# A nanobody interface on Clostridium scindens YeaI

This site on the inner membrane protein YeaI from Clostridium scindens posed a problem of mixed chemistry. A helix offered an aromatic ring among polar side chains, a nearby loop offered mostly backbone, and charged residues lay around both. A binder had to cover the nonpolar surface while finding partners for the polar groups it buried.

Target sequence, possibly a single domain of the protein: MAYKDLLTGLSTRNELEDFMSSHLKNGYSGMLLEIDIHDFRGINLKYGYQMGDRLLKRVAQIAEKMAEGCGVAARIGLDIFAIFFTEEAKREQVYQDYNNKARN

Starting nanobody sequence: DVQLQESGGGLVQAGGSLRLSCAASGSISSMYAVGWWRQAPGKEREFVARINNAGDPRLADSVKGRFTISIDSAENTLALQMNRLKPEDTAVYYCFALKYVTYWGQGTQVTVSS

All structures and outcomes here were computed, with no laboratory measurement of affinity behind them. Numbering runs sequentially along each chain and follows no antibody scheme.

In the starting model, binder Tyr32, Leu98 and Tyr100 lay along the target helix running from Glu15 to Asn26. The binder's CDR2 met target Lys4, Glu15 and Glu64, while framework residues Trp37 and Phe47 rested against the target loop around Glu68. A script chose the swaps, and each variant was built on and compared with the best design so far.

## CDR3 and the Phe19 helix

The first variant, L98M in CDR3, was strongly disfavored by the calculation. Binder Leu98 had packed against target Phe19, whereas the methionine variant could not be placed reliably on the target. Both side chains are hydrophobic, so the compact, branched shape of leucine probably suited the ring better than a longer, more flexible chain.

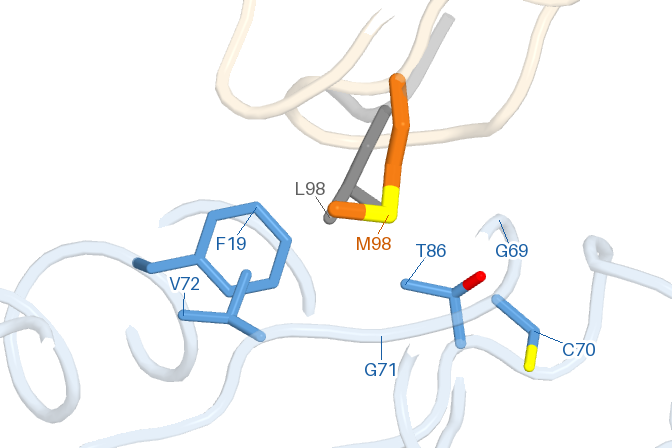
L98M near target Phe19 and Val72, with the old side chain in gray, the new one in orange and target residues in blue. Throughout, dashed lines are the polar contacts of just the one model drawn; the text goes by what most predictions agree on, which may be fewer bonds.

With Y32R, R58V and Y100M together, the modelled interface deteriorated. In CDR1, binder Tyr32 had hydrogen-bonded to target Ser11 and packed against Glu15, Phe19 and Val72. Binder Arg58 in CDR2 had formed a salt bridge with target Glu64, and binder Tyr100 had lain along the helix. The variant gave up aromatic packing and a charge pair at once, and its docking was uncertain, so no single swap could be blamed.

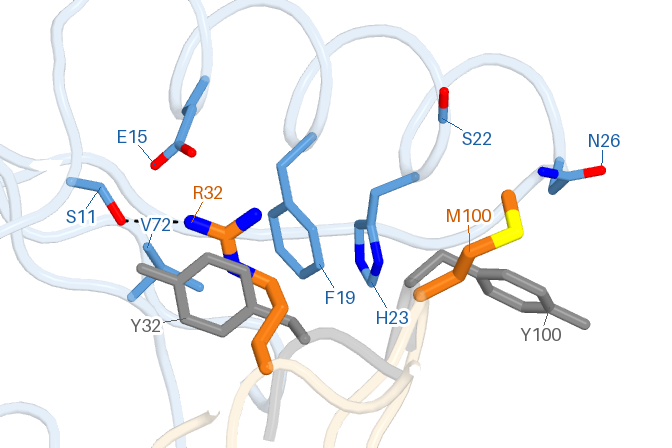
Y100M and Y32R, shown with target Ser11, Glu15, Phe19, Ser22, His23 and Asn26.

Combining L98Y, T102D and Y103A in CDR3 brought a large predicted loss. Besides the Leu98 contact with target Phe19, these swaps affected binder Thr102, which had hydrogen-bonded to the backbone of target Gly69 and Ala89, and binder Tyr103, which had rested on Ala89. No dependable binding mode emerged. Crowding at Phe19 or a new negative charge near an acidic loop could have contributed, but the effects were not separated.

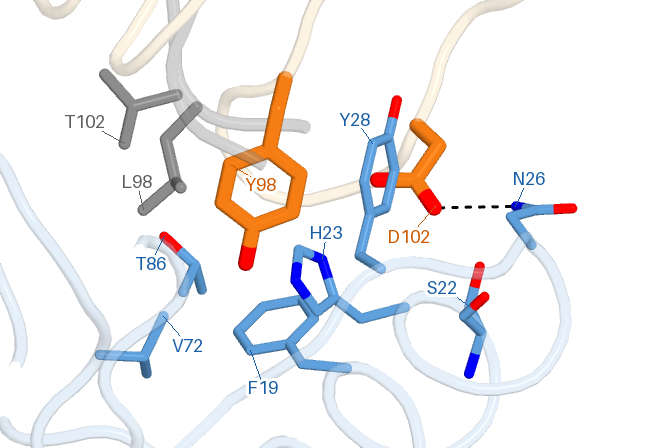
L98Y and T102D, with target residues including Phe19, His23, Tyr28 and Thr86.

Y100S alone was predicted to be highly damaging. Binder Tyr100 had packed against target Ser22, His23, Asn26 and Tyr28, and its backbone had hydrogen-bonded to His23. Serine kept a hydroxyl but was much too short to span that surface, which may explain why the model found no settled position for the binder.

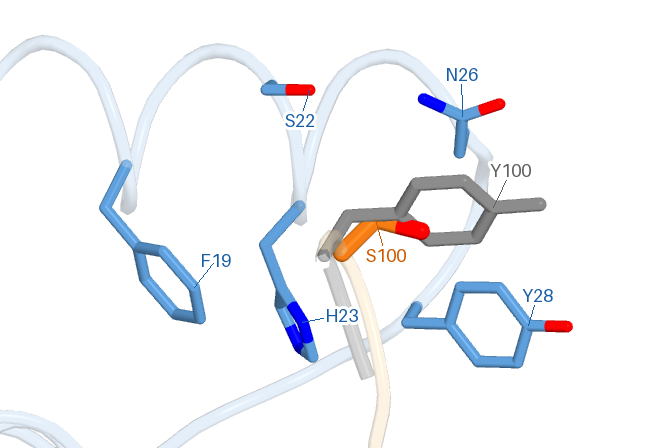
Y100S laid onto the earlier design's pose, beside target Ser22, His23, Asn26 and Tyr28.

Y100F also gave a poorer predicted binder, though the drop was smaller than with serine. Phenylalanine kept the ring and lacked only the hydroxyl, yet its placement was doubtful too. Together, these variants suggested that both the ring and its polar tip suited this partly polar patch. The earlier contacts did not show what the hydroxyl contributed, since the hydrogen bond to target His23 came from the backbone.

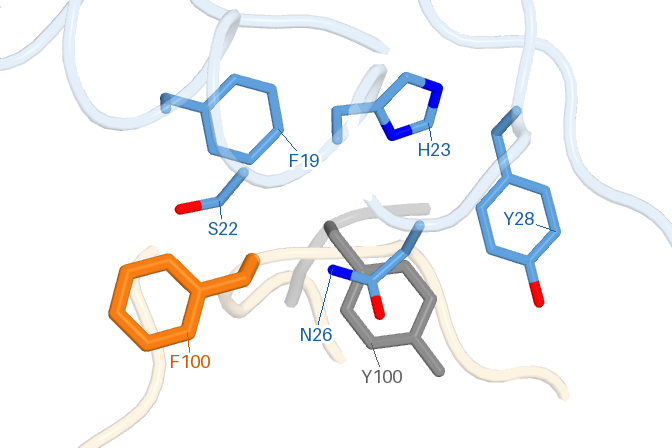
Y100F with target Phe19, Ser22, His23, Asn26 and Tyr28.

## CDR2 and the middle of CDR3

N53D in CDR2 was predicted to be tolerated, with essentially no net change. Binder Asn53 had touched target Ala2 and hydrogen-bonded to both Lys4 and Glu15. Aspartate kept the Ala2 contact and made a salt bridge with Lys4, but placed its negative charge near Glu15. The binder also shifted, losing the Arg58 salt bridge to target Glu64 and the packing of Tyr32 on target Glu15 and Tyr100 on target His23. The new attraction appeared to be offset by these costs, and asparagine stayed.

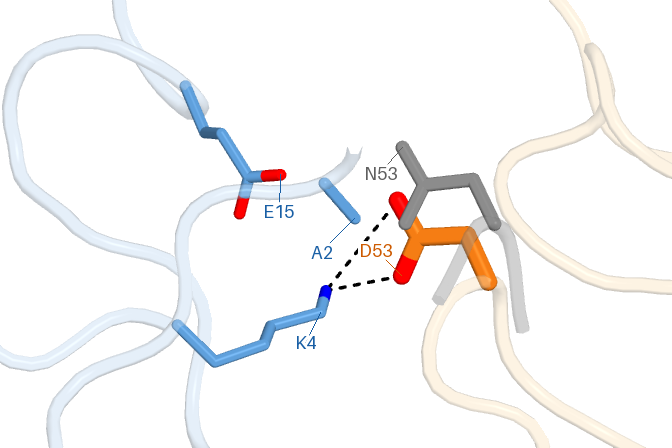
N53D with target Ala2, Lys4 and Glu15.

The modelled interface improved with K99P in CDR3, and this variant became the best design so far. Lysine and proline alike only grazed target Phe19. Elsewhere, binder Val101 gained packing against target His23, while framework residues Arg45 and Trp104 lost their contacts with target Glu88. These changes did not clearly account for the gain. Proline restricts the backbone and may have held the loop in a useful shape.

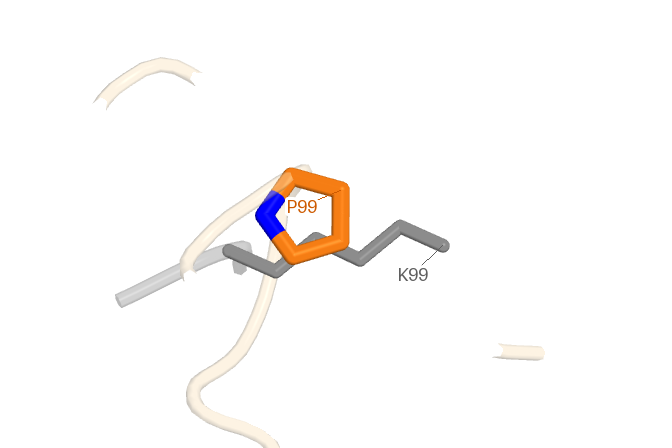
K99P, with no target residue close enough to be drawn.

On the Pro99 design, N52G in CDR2 produced a steep predicted loss and left the binding mode unresolved. Binder Asn52 had only brushed target Lys4, too little contact to explain the result. Glycine may have loosened the turn that presented the neighboring Asn53 to the target.

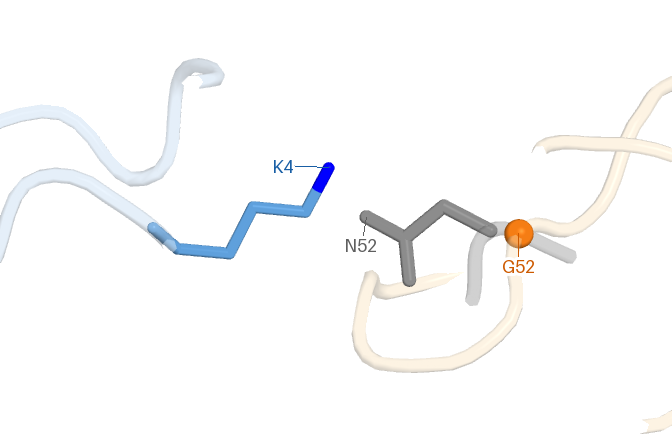
N52G beside target Lys4.

The calculation disfavored V101P. Binder Val101 had packed against target His23 and Tyr28, and the proline variant had no trustworthy fit. Proline removes a backbone NH and narrows the available conformations, so another one this close to Pro99 may have bent CDR3 away from those residues.

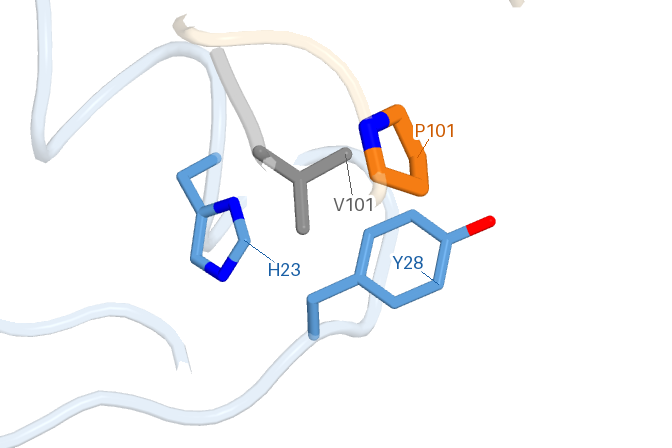
V101P with target His23 and Tyr28.

## The Gly69 loop and the Tyr28 edge

F96L, at the base of CDR3, made a much poorer predicted binder. Binder Phe96 had rested on target Gly69, and with leucine the complex could not be modelled with confidence. A flat ring can lie closely against the backbone that glycine leaves exposed. Leucine may have fitted there less well, or given less support to CDR3 itself.

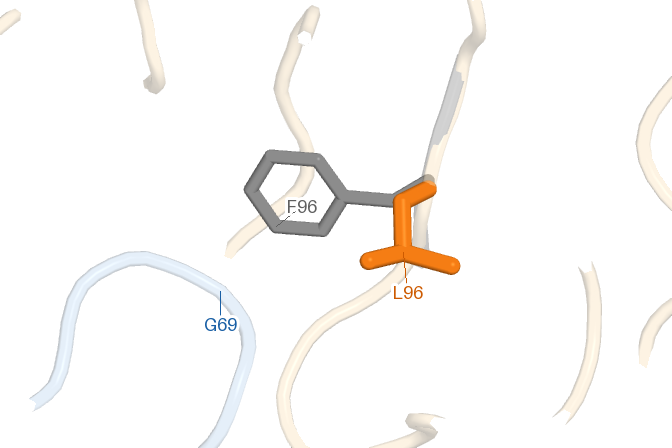
F96L laid onto the earlier design's pose, next to target Gly69.

T102Y yielded a large predicted gain and was carried forward alongside Pro99. Binder Thr102 had hydrogen-bonded to the backbone of target Gly69. Tyrosine kept a hydrogen bond to that backbone and added packing against Gly69 and Cys70, while binder Phe96 lost its own contact with Gly69. The likely benefit was a side chain that could both cover the exposed loop and satisfy its polar backbone.

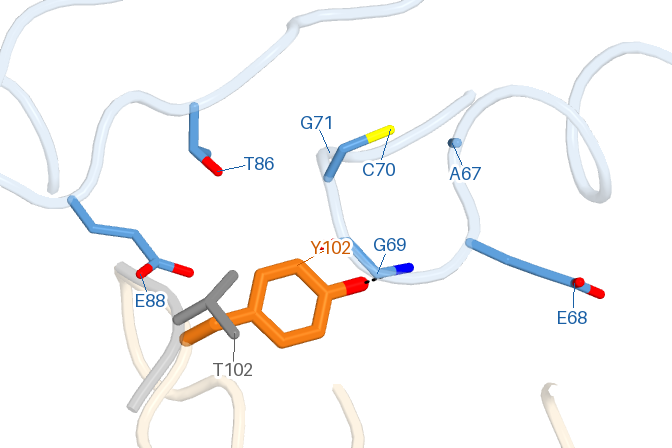
T102Y with target Glu68, Gly69, Cys70 and their neighbors.

The combination of A33S, D56R and V101T was predicted to be advantageous, and all three swaps entered the best design so far. Position 33 in CDR1 made no lasting target contact with either side chain. In CDR2, Arg56 just reached target Gly9, where aspartate had made no persistent contact. Binder Val101 had by then been packing against target His23, Tyr28 and Glu88, and threonine kept only Tyr28.

Elsewhere in that variant, binder Tyr102 gained a hydrogen bond to the backbone of target Cys70, while binder Asn52 and Tyr100 lost packing against target Lys4 and His23, respectively. The added hydrogen bond may have helped, as may a more positive charge facing an acidic site, but no swap could be credited individually.

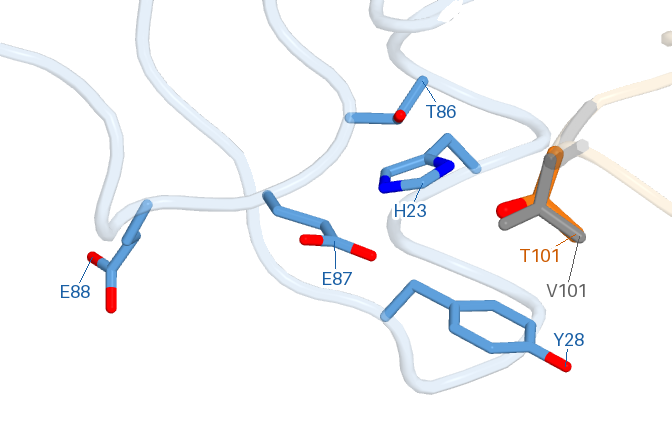
V101T with target His23, Tyr28, Thr86, Glu87 and Glu88.

Y103P, made on this updated design, caused the modelled interface to deteriorate sharply. Binder Tyr103 had made only glancing contact with target Tyr28, so lost packing was an unlikely explanation for the failure to dock convincingly. Proline may instead have distorted the backbone immediately beside Tyr102.

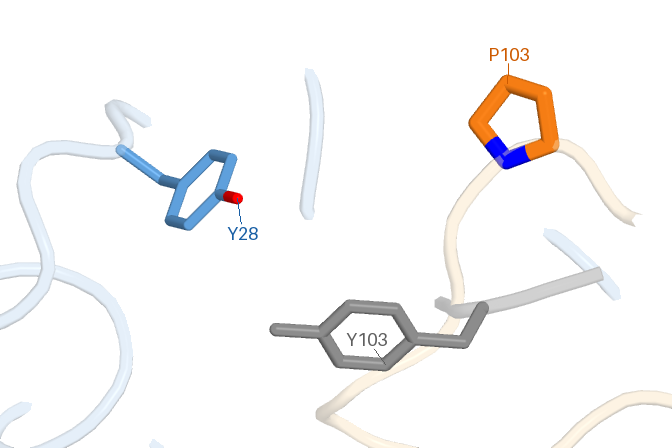
Y103P laid onto the earlier design's pose, near target Tyr28.

## The CDRs around Glu15 and Phe19

Y32S in CDR1 was heavily disfavored by the calculation. At this stage binder Tyr32 packed against target Glu15 and Phe19 and no longer had its starting hydrogen bond to Ser11. The serine variant lacked a clear binding position. Its small side chain probably left that part of the helix uncovered, and keeping a hydroxyl did not compensate.

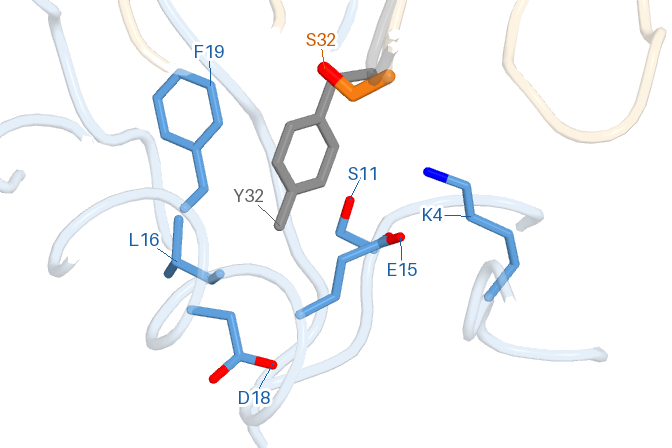
Y32S laid onto the earlier design's pose, with target residues including Ser11, Glu15 and Phe19.

A large predicted loss followed Y32V, N53V and T101Y together. These swaps replaced the ring that had lain on target Glu15 and Phe19, removed the amide that had hydrogen-bonded to Lys4 and Glu15, and put a bulky residue where threonine had met target Tyr28. The binder's placement became unreliable. The result agreed with a preference for tyrosine at position 32, although any of the swaps could have contributed.

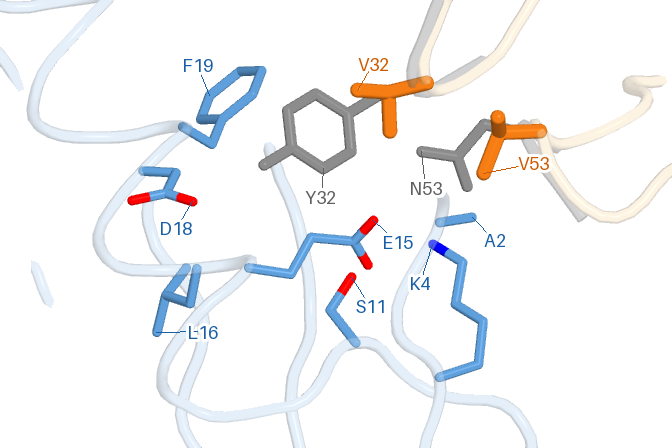
Y32V and N53V laid onto the earlier design's pose, near target Lys4, Glu15 and Phe19.

R50S, L98M and Y100I in combination were predicted to be severely damaging, and no credible complex was obtained. Binder Arg50 in CDR2 had formed a salt bridge with target Glu64, which serine could not replace. Leu98 had packed against target Phe19, and Tyr100 against Ser22, Asn26 and Tyr28. Because L98M had already caused a large predicted loss by itself, this variant said little about Arg50.

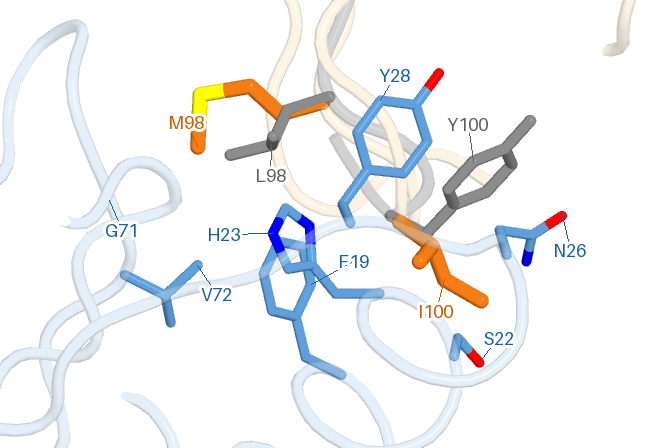
Y100I and L98M laid onto the earlier design's pose, with target Phe19, Ser22, His23, Asn26 and Tyr28.

## The resulting complex

The best design overall carried A33S, D56R, K99P, V101T and T102Y. It was a far better predicted binder than the starting nanobody, and its interface was modelled with confidence.

Final nanobody sequence: DVQLQESGGGLVQAGGSLRLSCAASGSISSMYSVGWWRQAPGKEREFVARINNAGRPRLADSVKGRFTISIDSAENTLALQMNRLKPEDTAVYYCFALPYTYYWGQGTQVTVSS

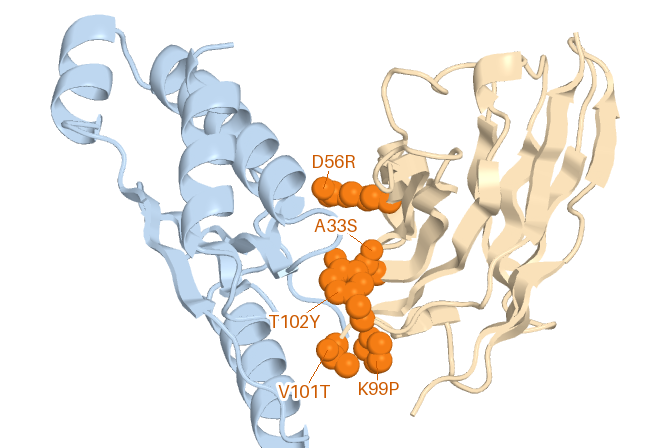
The whole final complex, with the target in pale blue, the binder in pale orange and the side chains that differ from the start as orange spheres.

## What the target asks of a binder

Along the target helix, the predictions favored tyrosine at binder position 32 against Glu15 and Phe19, leucine at 98 against Phe19, and tyrosine at 100 across Ser22, Asn26 and the adjoining Tyr28. At the target's Gly69 and Cys70, they favored tyrosine at binder position 102, which combined packing with hydrogen bonds to the backbone. Proline was favored at 99, and a small branched residue at 101 sat well against target Tyr28.

Around this core, the modelled binder answered target Glu64 with Arg50 and Arg58, the latter also pairing with Glu68, while Trp37 and Phe47 packed on the Glu68 loop. None of these was tested alone. Neutral Asn53 bridged the oppositely charged target Lys4 and Glu15, and aspartate there offered no predicted advantage.

The calculations argued against shrinking binder Tyr32, Phe96 or Tyr100, removing the Tyr100 hydroxyl, or exchanging Leu98 for methionine. They also disfavored glycine at 52 and proline at 101 or 103, where the cost probably lay in the shape of the loops that present the contacting side chains.